Designing a minibinder for a Bacteroidota histidine kinase-, DNA gyrase B-, and HSP90-like ATPase

Target sequence: MITETTLLTHNGPLSYEAIGLLLNKMTTILDDYGMNITIKKKVYAAIVEGLENIYRHQDVVLDGDIIAHTPIFNLGIDSKNFTISAANSLLNAKVPNLKQRLDLVNSLDRTGLKELYKNTILHNAVNNRGGAGLGIINIAKVSENKIGFSFEKINDKYMLFSIDITICHQ

Starting binder sequence: SVEELKEEVKSKLDALKIRKKKLDLMLEAIDEDDDDLIEDYRLEKIYYNSKKRKYEKLYRRLERAQ

Structure prediction before any mutation:
Amino acid sequence: MITETTLLTHNGPLSYEAIGLLLNKMTTILDDYGMNITIKKKVYAAIVEGLENIYRHQDVVLDGDIIAHTPIFNLGIDSKNFTISAANSLLNAKVPNLKQRLDLVNSLDRTGLKELYKNTILHNAVNNRGGAGLGIINIAKVSENKIGFSFEKINDKYMLFSIDITICHQ
Amino acid sequence: SVEELKEEVKSKLDALKIRKKKLDLMLEAIDEDDDDLIEDYRLEKIYYNSKKRKYEKLYRRLERAQ
């Protein structure tokens, strides 16, 4: 039976300082496990995208008349994989685009992901669109499996968005 | 307000510091024969430099507007 060990957990709002501290802890933990630089790069990329997603959407959670779901982040390890789990609330209006993007990256093979990554990052760099869309593609490029995700209704304004990412360390 | 915009831009610059760490890890991972990682690094560096230049310029303008 594969037993998962929790390496890093965060509940609640994030600052960029907290993200930096979590990433430093992760790097130290991965070094203690003897992980090579390629694996550290993959885990770092996925964690950065997951934590930034929580950061971008966390202020919505504290809308004045509703206490929505507290953001959750978890990093675990078993004999084969790192597992990254994150959950946060987001506006119902943002769900269709996010779902479409997740479905797209889950439909692509490695060649398709590389092309999508290249096209998106070059367009975002030149056209000043900001970072929209790069996070999910970066996660998909490093993930061993399709990205797990779900949307659960909280109320008329917010959905609970959950994401699960698996990165092979073998 | 100018101060609100400065804080927003500072937040973007802080996020770029995290992106810089990602770039450093990518650079450490590059093997001479790993063309895919070399290309990924170049693309990430183009993105990072573009955003850093944009927000540093905007931050300096906002500082002078006060």

All structures and binding effects described here come from computation rather than measurement.

What happens with M26→R in the binder's first helix? Predicted binding is sharply reduced. M26 rests against target K41, whereas the variant cannot be placed on the target with confidence. Arginine would bring a positive charge next to that lysine, so repulsion is a plausible cause. The starting sequence remains the working design.

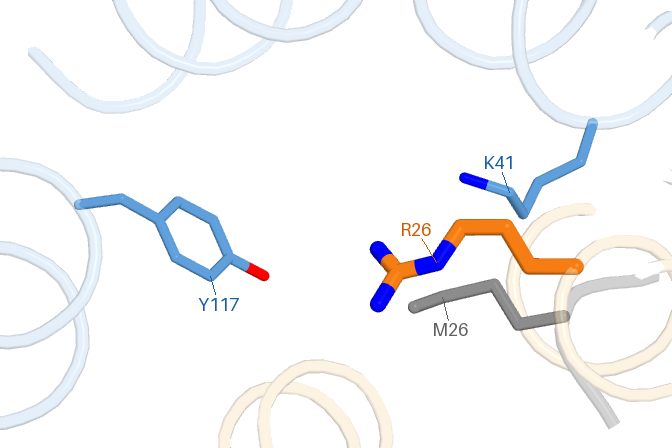
M26→R laid onto the earlier pose, with the old side chain gray, the new one orange, and target K41 and Y117 blue. Throughout, dashed lines are the polar contacts of just the one model drawn; the text goes by what most predictions agree on, which may be fewer bonds.

How does K51→R, in the binder's second helix, compare? Predicted binding is essentially unchanged. Lysine hydrogen-bonds to the backbone of target N124, while arginine only grazes target G130. The hydrogen bond appears dispensable, and the working design keeps lysine.

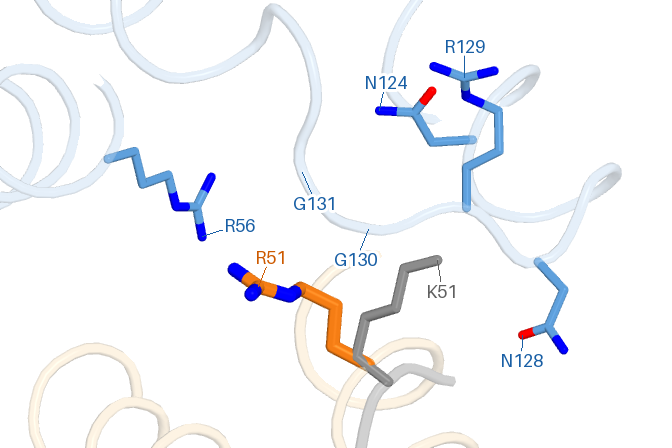
K51→R near target N124, N128 and G130.

What is the combined effect of K21→H, E28→S, D36→S and K54→L? The set is computed to be unfavorable and is dropped. The original residues contact target Y44, I37, K114 and N128, respectively, with D36 forming a salt bridge. The variant has no reliable pose, and the loss cannot be assigned to any one replacement.

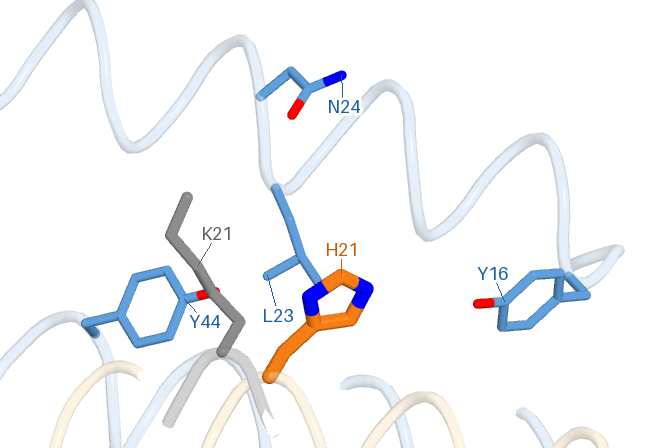
K21→H near target L23, N24 and Y44.

Does E39→Q, in the second helix, alter the prediction? Computed binding stays about the same. Glutamine removes the charge while keeping a similar shape, and both side chains only brush target K118. The charge seems to matter little at this stage, and E39 stays.

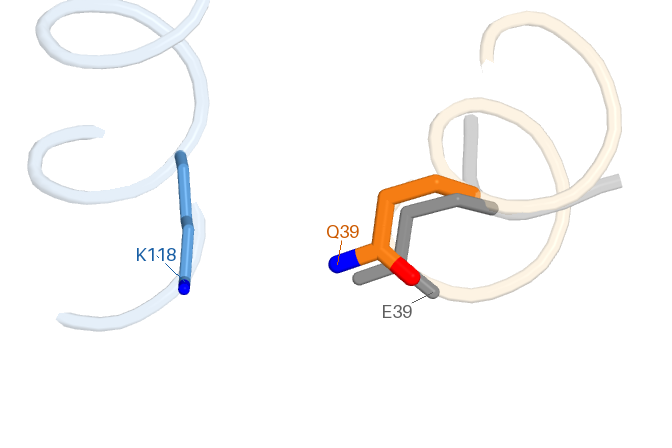
E39→Q beside target K118.

What does I18→V do in the first helix? It leaves predicted binding unchanged. Isoleucine sits against target Y16, I19 and V48, while the shorter valine meets target L23 and V48. This hydrophobic patch seems to accept either branched side chain. Isoleucine is retained.

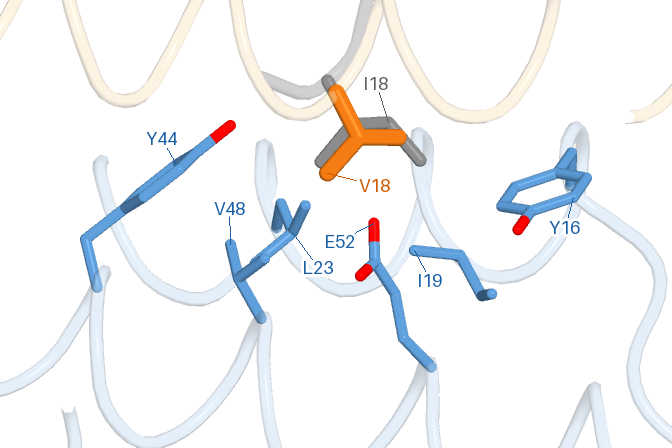
I18→V among target Y16, I19, L23 and V48.

How does K54→L fare on its own? The replacement is computed to be neutral and is not kept. Lysine lies against N128 in a target loop, which leucine scarcely reaches. The earlier loss with four replacements therefore probably involves at least one of the other three.

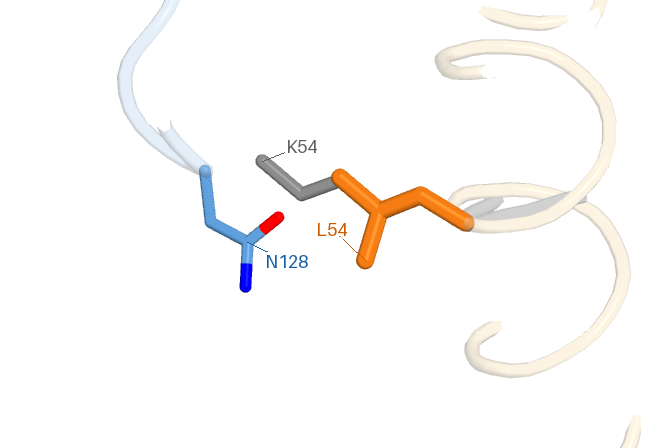
K54→L beside target N128.

What follows from A29→L in the first helix? Predicted binding hardly moves. Alanine touches target I37, and leucine extends the contact to target K41. Binder residues 14, 15 and 18 also pick up target Y55. More contact brings no computed gain here, so A29 stays.

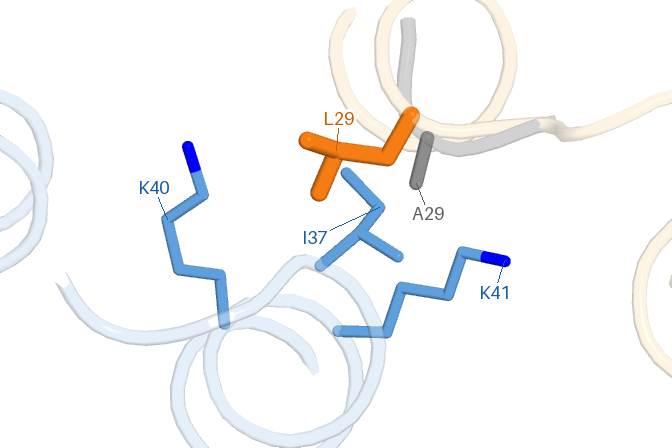
A29→L near target I37, K40 and K41, with the old binder laid onto the new pose.

How does L37→E, in the second helix, affect the design? Predicted binding is improved, and this variant becomes the working design. Leucine simply leans on target K41, whereas glutamate forms a salt bridge with it. The backbone of binder A29 also gains a hydrogen bond to that lysine. Complementing its positive charge is a likely source of the benefit, consistent with the result for M26→R.

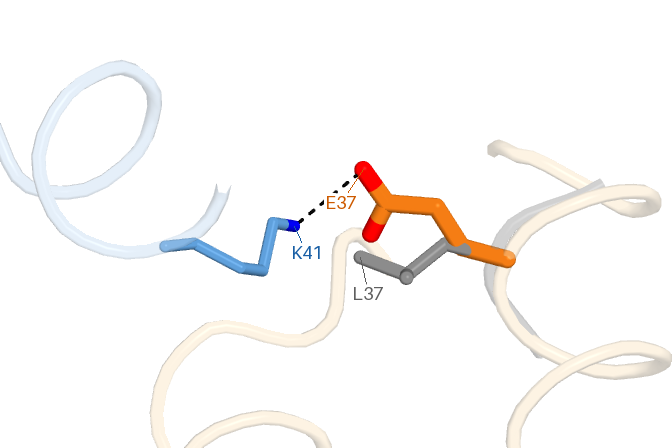
L37→E beside target K41.

What comes of S11→L in the first helix? There is no appreciable change in predicted binding. Serine and leucine both make only glancing contact with target Y55, so the larger hydrophobic group apparently finds little to bury. The working design keeps serine.

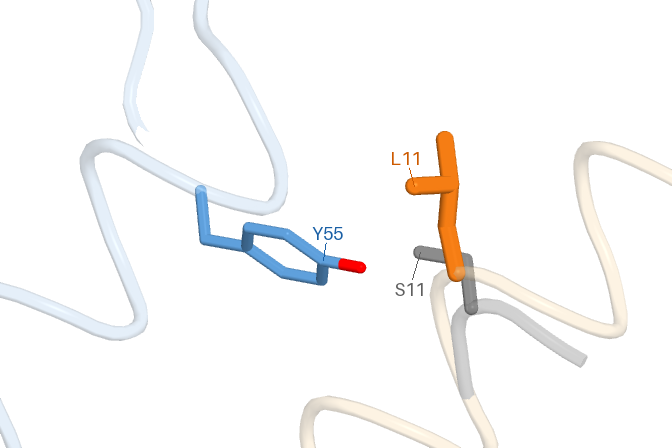
S11→L beside target Y55.

What is the effect of K22→M, also in the first helix? It is computed to be favorable and is carried forward. In the working design, lysine touches target V48 and forms a salt bridge with target E49. Methionine instead settles against target Y44 and A45. Binder K21 gains contact with Y44 too, although binder R19 loses its salt bridge to target E52. A flexible, nonpolar side chain probably suits this largely hydrophobic surface well enough to outweigh the lost charge pairs.

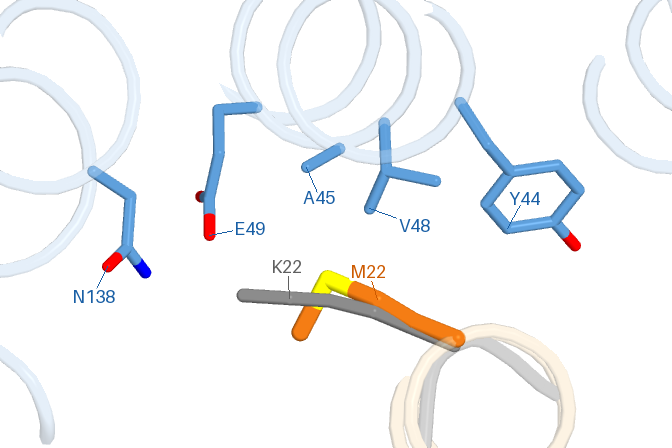
K22→M among target Y44, A45, V48 and E49.

What happens when E44→Q, Y47→F, S50→N and Y59→K are made together in the second helix? Predicted binding is improved, and all four enter the working design. Q44 keeps the hydrogen bond to target Y117 but leaves target I121. Y47 touches target I121, N124, A125 and L134, whereas F47, lacking the hydroxyl, lies against G131 and L134. N50 gives up serine's hydrogen bond to the backbone of target A125, and neither residue at 59 has a lasting target contact. Elsewhere, binder R19 regains its salt bridge to target E52. The contacts do not clearly explain the gain, which belongs to the group.

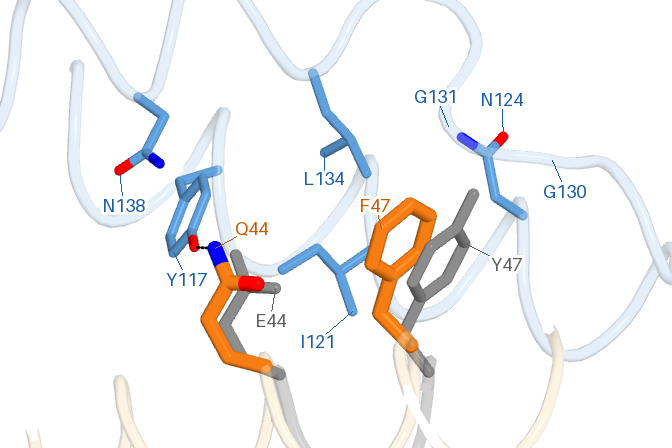
Y47→F and E44→Q near target Y117, I121, G131 and L134.

Where does M22→Y leave the design? Predicted binding is reduced, so methionine stays. Tyrosine keeps the contacts with target Y44 and A45 and adds K41, while binder I18 trades target Y16 for Y44. The rigid ring may fit less easily than methionine and disturb the packing along the first helix.

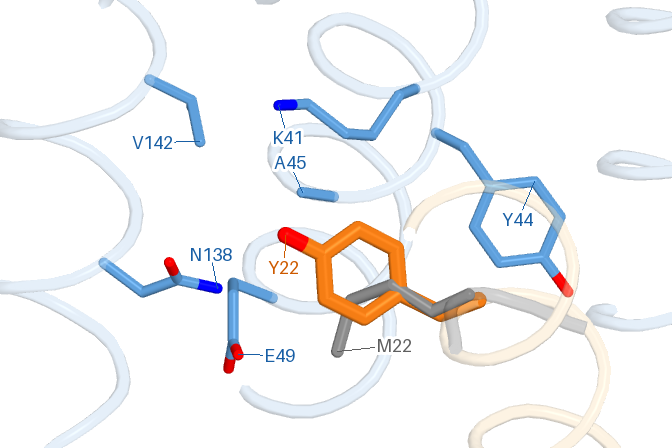
M22→Y among target K41, Y44 and A45.

Does N50→M, in the second helix, change anything? Computed binding is about level. Asparagine only skims target A125, while methionine rests on both N124 and A125. The added contact apparently contributes little, and N50 remains.

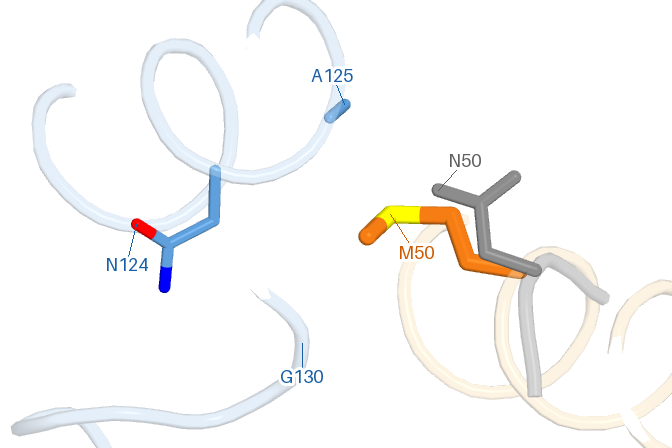
N50→M near target N124, A125 and G130.

How does I18→Y compare with the working design? This replacement is computed to be unfavorable and is set aside. Isoleucine now nestles among target Y16, I19, L23 and V48, and its backbone hydrogen-bonds to target Y44. Tyrosine touches I19, G20 and L23 and hydrogen-bonds to the backbone of Y16, but loses V48 and the bond to Y44. Since valine is tolerated, the patch seems to prefer a compact aliphatic group to a large ring with a polar tip.

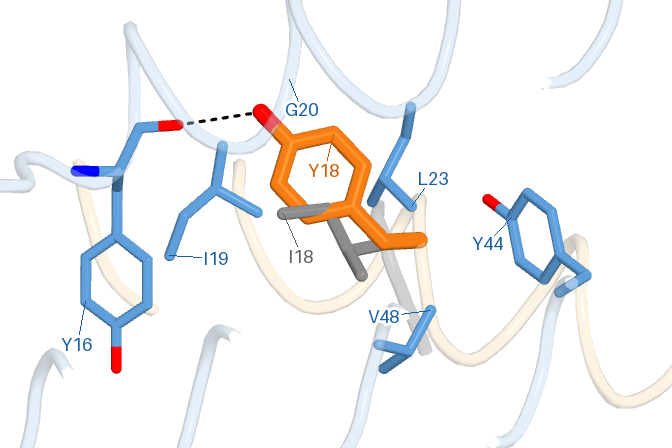
I18→Y among target Y16, I19, G20, L23, Y44 and V48.

What does E39→G do in the second helix? Predicted binding is greatly reduced, and glutamate is retained. E39 by now forms a salt bridge with target K118, while glycine makes no persistent contact. Binder F47 also slips off target L134. The lost bridge may matter, but glutamine is neutral in the earlier design, so charge need not be the whole explanation. Glycine tends to destabilize helices and may loosen this one.

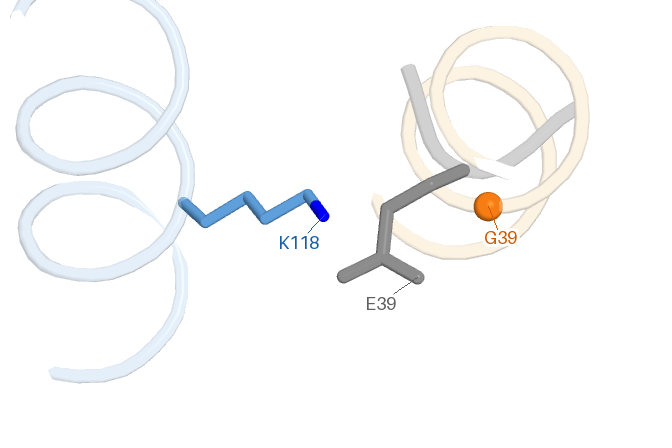
E39→G beside target K118.

What happens when Q44→E restores the binder's original residue? Predicted binding is unchanged, and Q44 stays. Both side chains hydrogen-bond to target Y117, though glutamate no longer packs against it. This suggests that E44→Q is not the main source of its group's earlier gain.

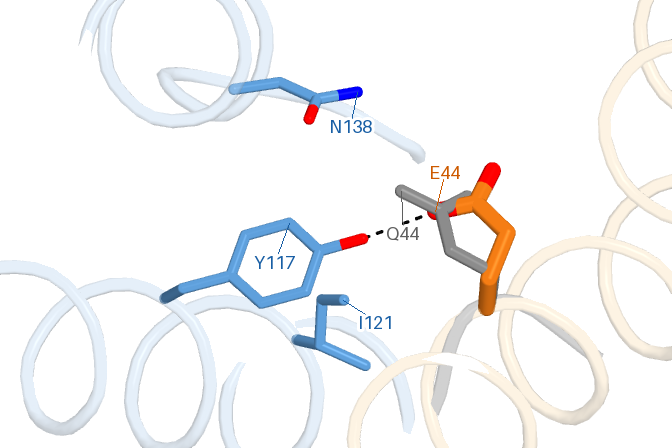
Q44→E near target Y117, I121 and N138.

How do A15→Q, I18→M, Q44→N and I46→L fare together? The combination is computed to be strongly unfavorable and is not adopted. Q15 keeps alanine's contact with target Y16 and adds a hydrogen bond to target E52. M18 also reaches E52, but loses target V48 and the backbone bond to target Y44. N44 preserves the interactions with target Y117, and position 46 has no stable contact either way. Binder S11 loses a hydrogen bond to target Y55. Losing V48 echoes I18→Y, but no single replacement can be blamed.

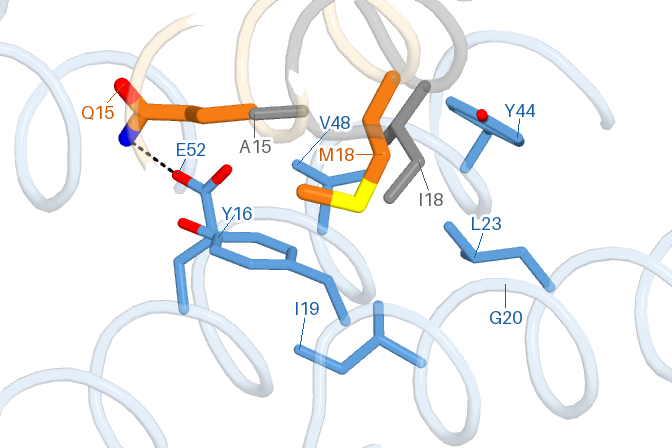
I18→M and A15→Q near target Y16, Y44, V48 and E52.

The best design overall carries K22→M, L37→E, E44→Q, Y47→F, S50→N and Y59→K. Its predicted binding is greatly improved over the start, and its interface is modelled with confidence.

Final binder sequence: SVEELKEEVKSKLDALKIRKKMLDLMLEAIDEDDDDEIEDYRLQKIFYNNKKRKYEKLKRRLERAQ

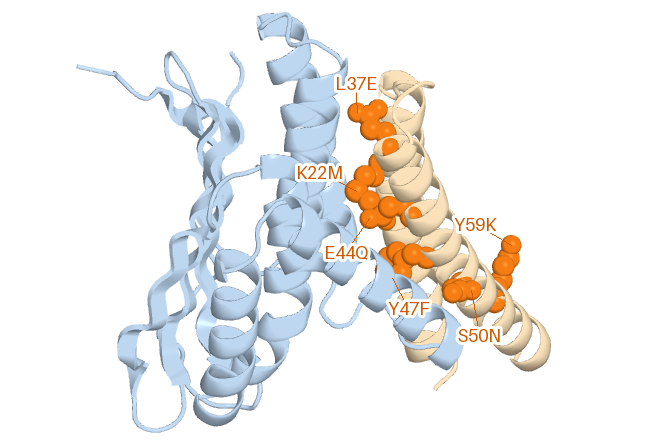
The whole final complex, with the target pale blue, the binder pale orange, and side chains that differ from the start as orange spheres.

Along the binder's first helix, the predictions favor nonpolar side chains of moderate size. Position 18 suits isoleucine or valine against the target patch around L23 and V48, and position 22 suits methionine against target Y44 and A45. Binder L25, M26 and A29 cover target K41, while R19 pairs with target E49 and E52.

Along the second helix, the predictions favor acidic residues facing the target's lysines. Binder D36, E39 and D40 pair with target K114, K118 and K141. Glutamate is preferred to leucine at 37, although its bridge to target K41 is not a steady feature of the final model. Position 44 can offer glutamine or glutamate to target Y117. Binder L43 supplies hydrophobic contact with target I121, and F47 with L134, though neither is tested alone.

The predictions argue against arginine at binder position 26, tyrosine at 18 or 22, and glycine at 39. Larger hydrophobic side chains at 11, 29 and 50 bring no computed benefit, so fit and charge appear to matter more to this target than added contact alone.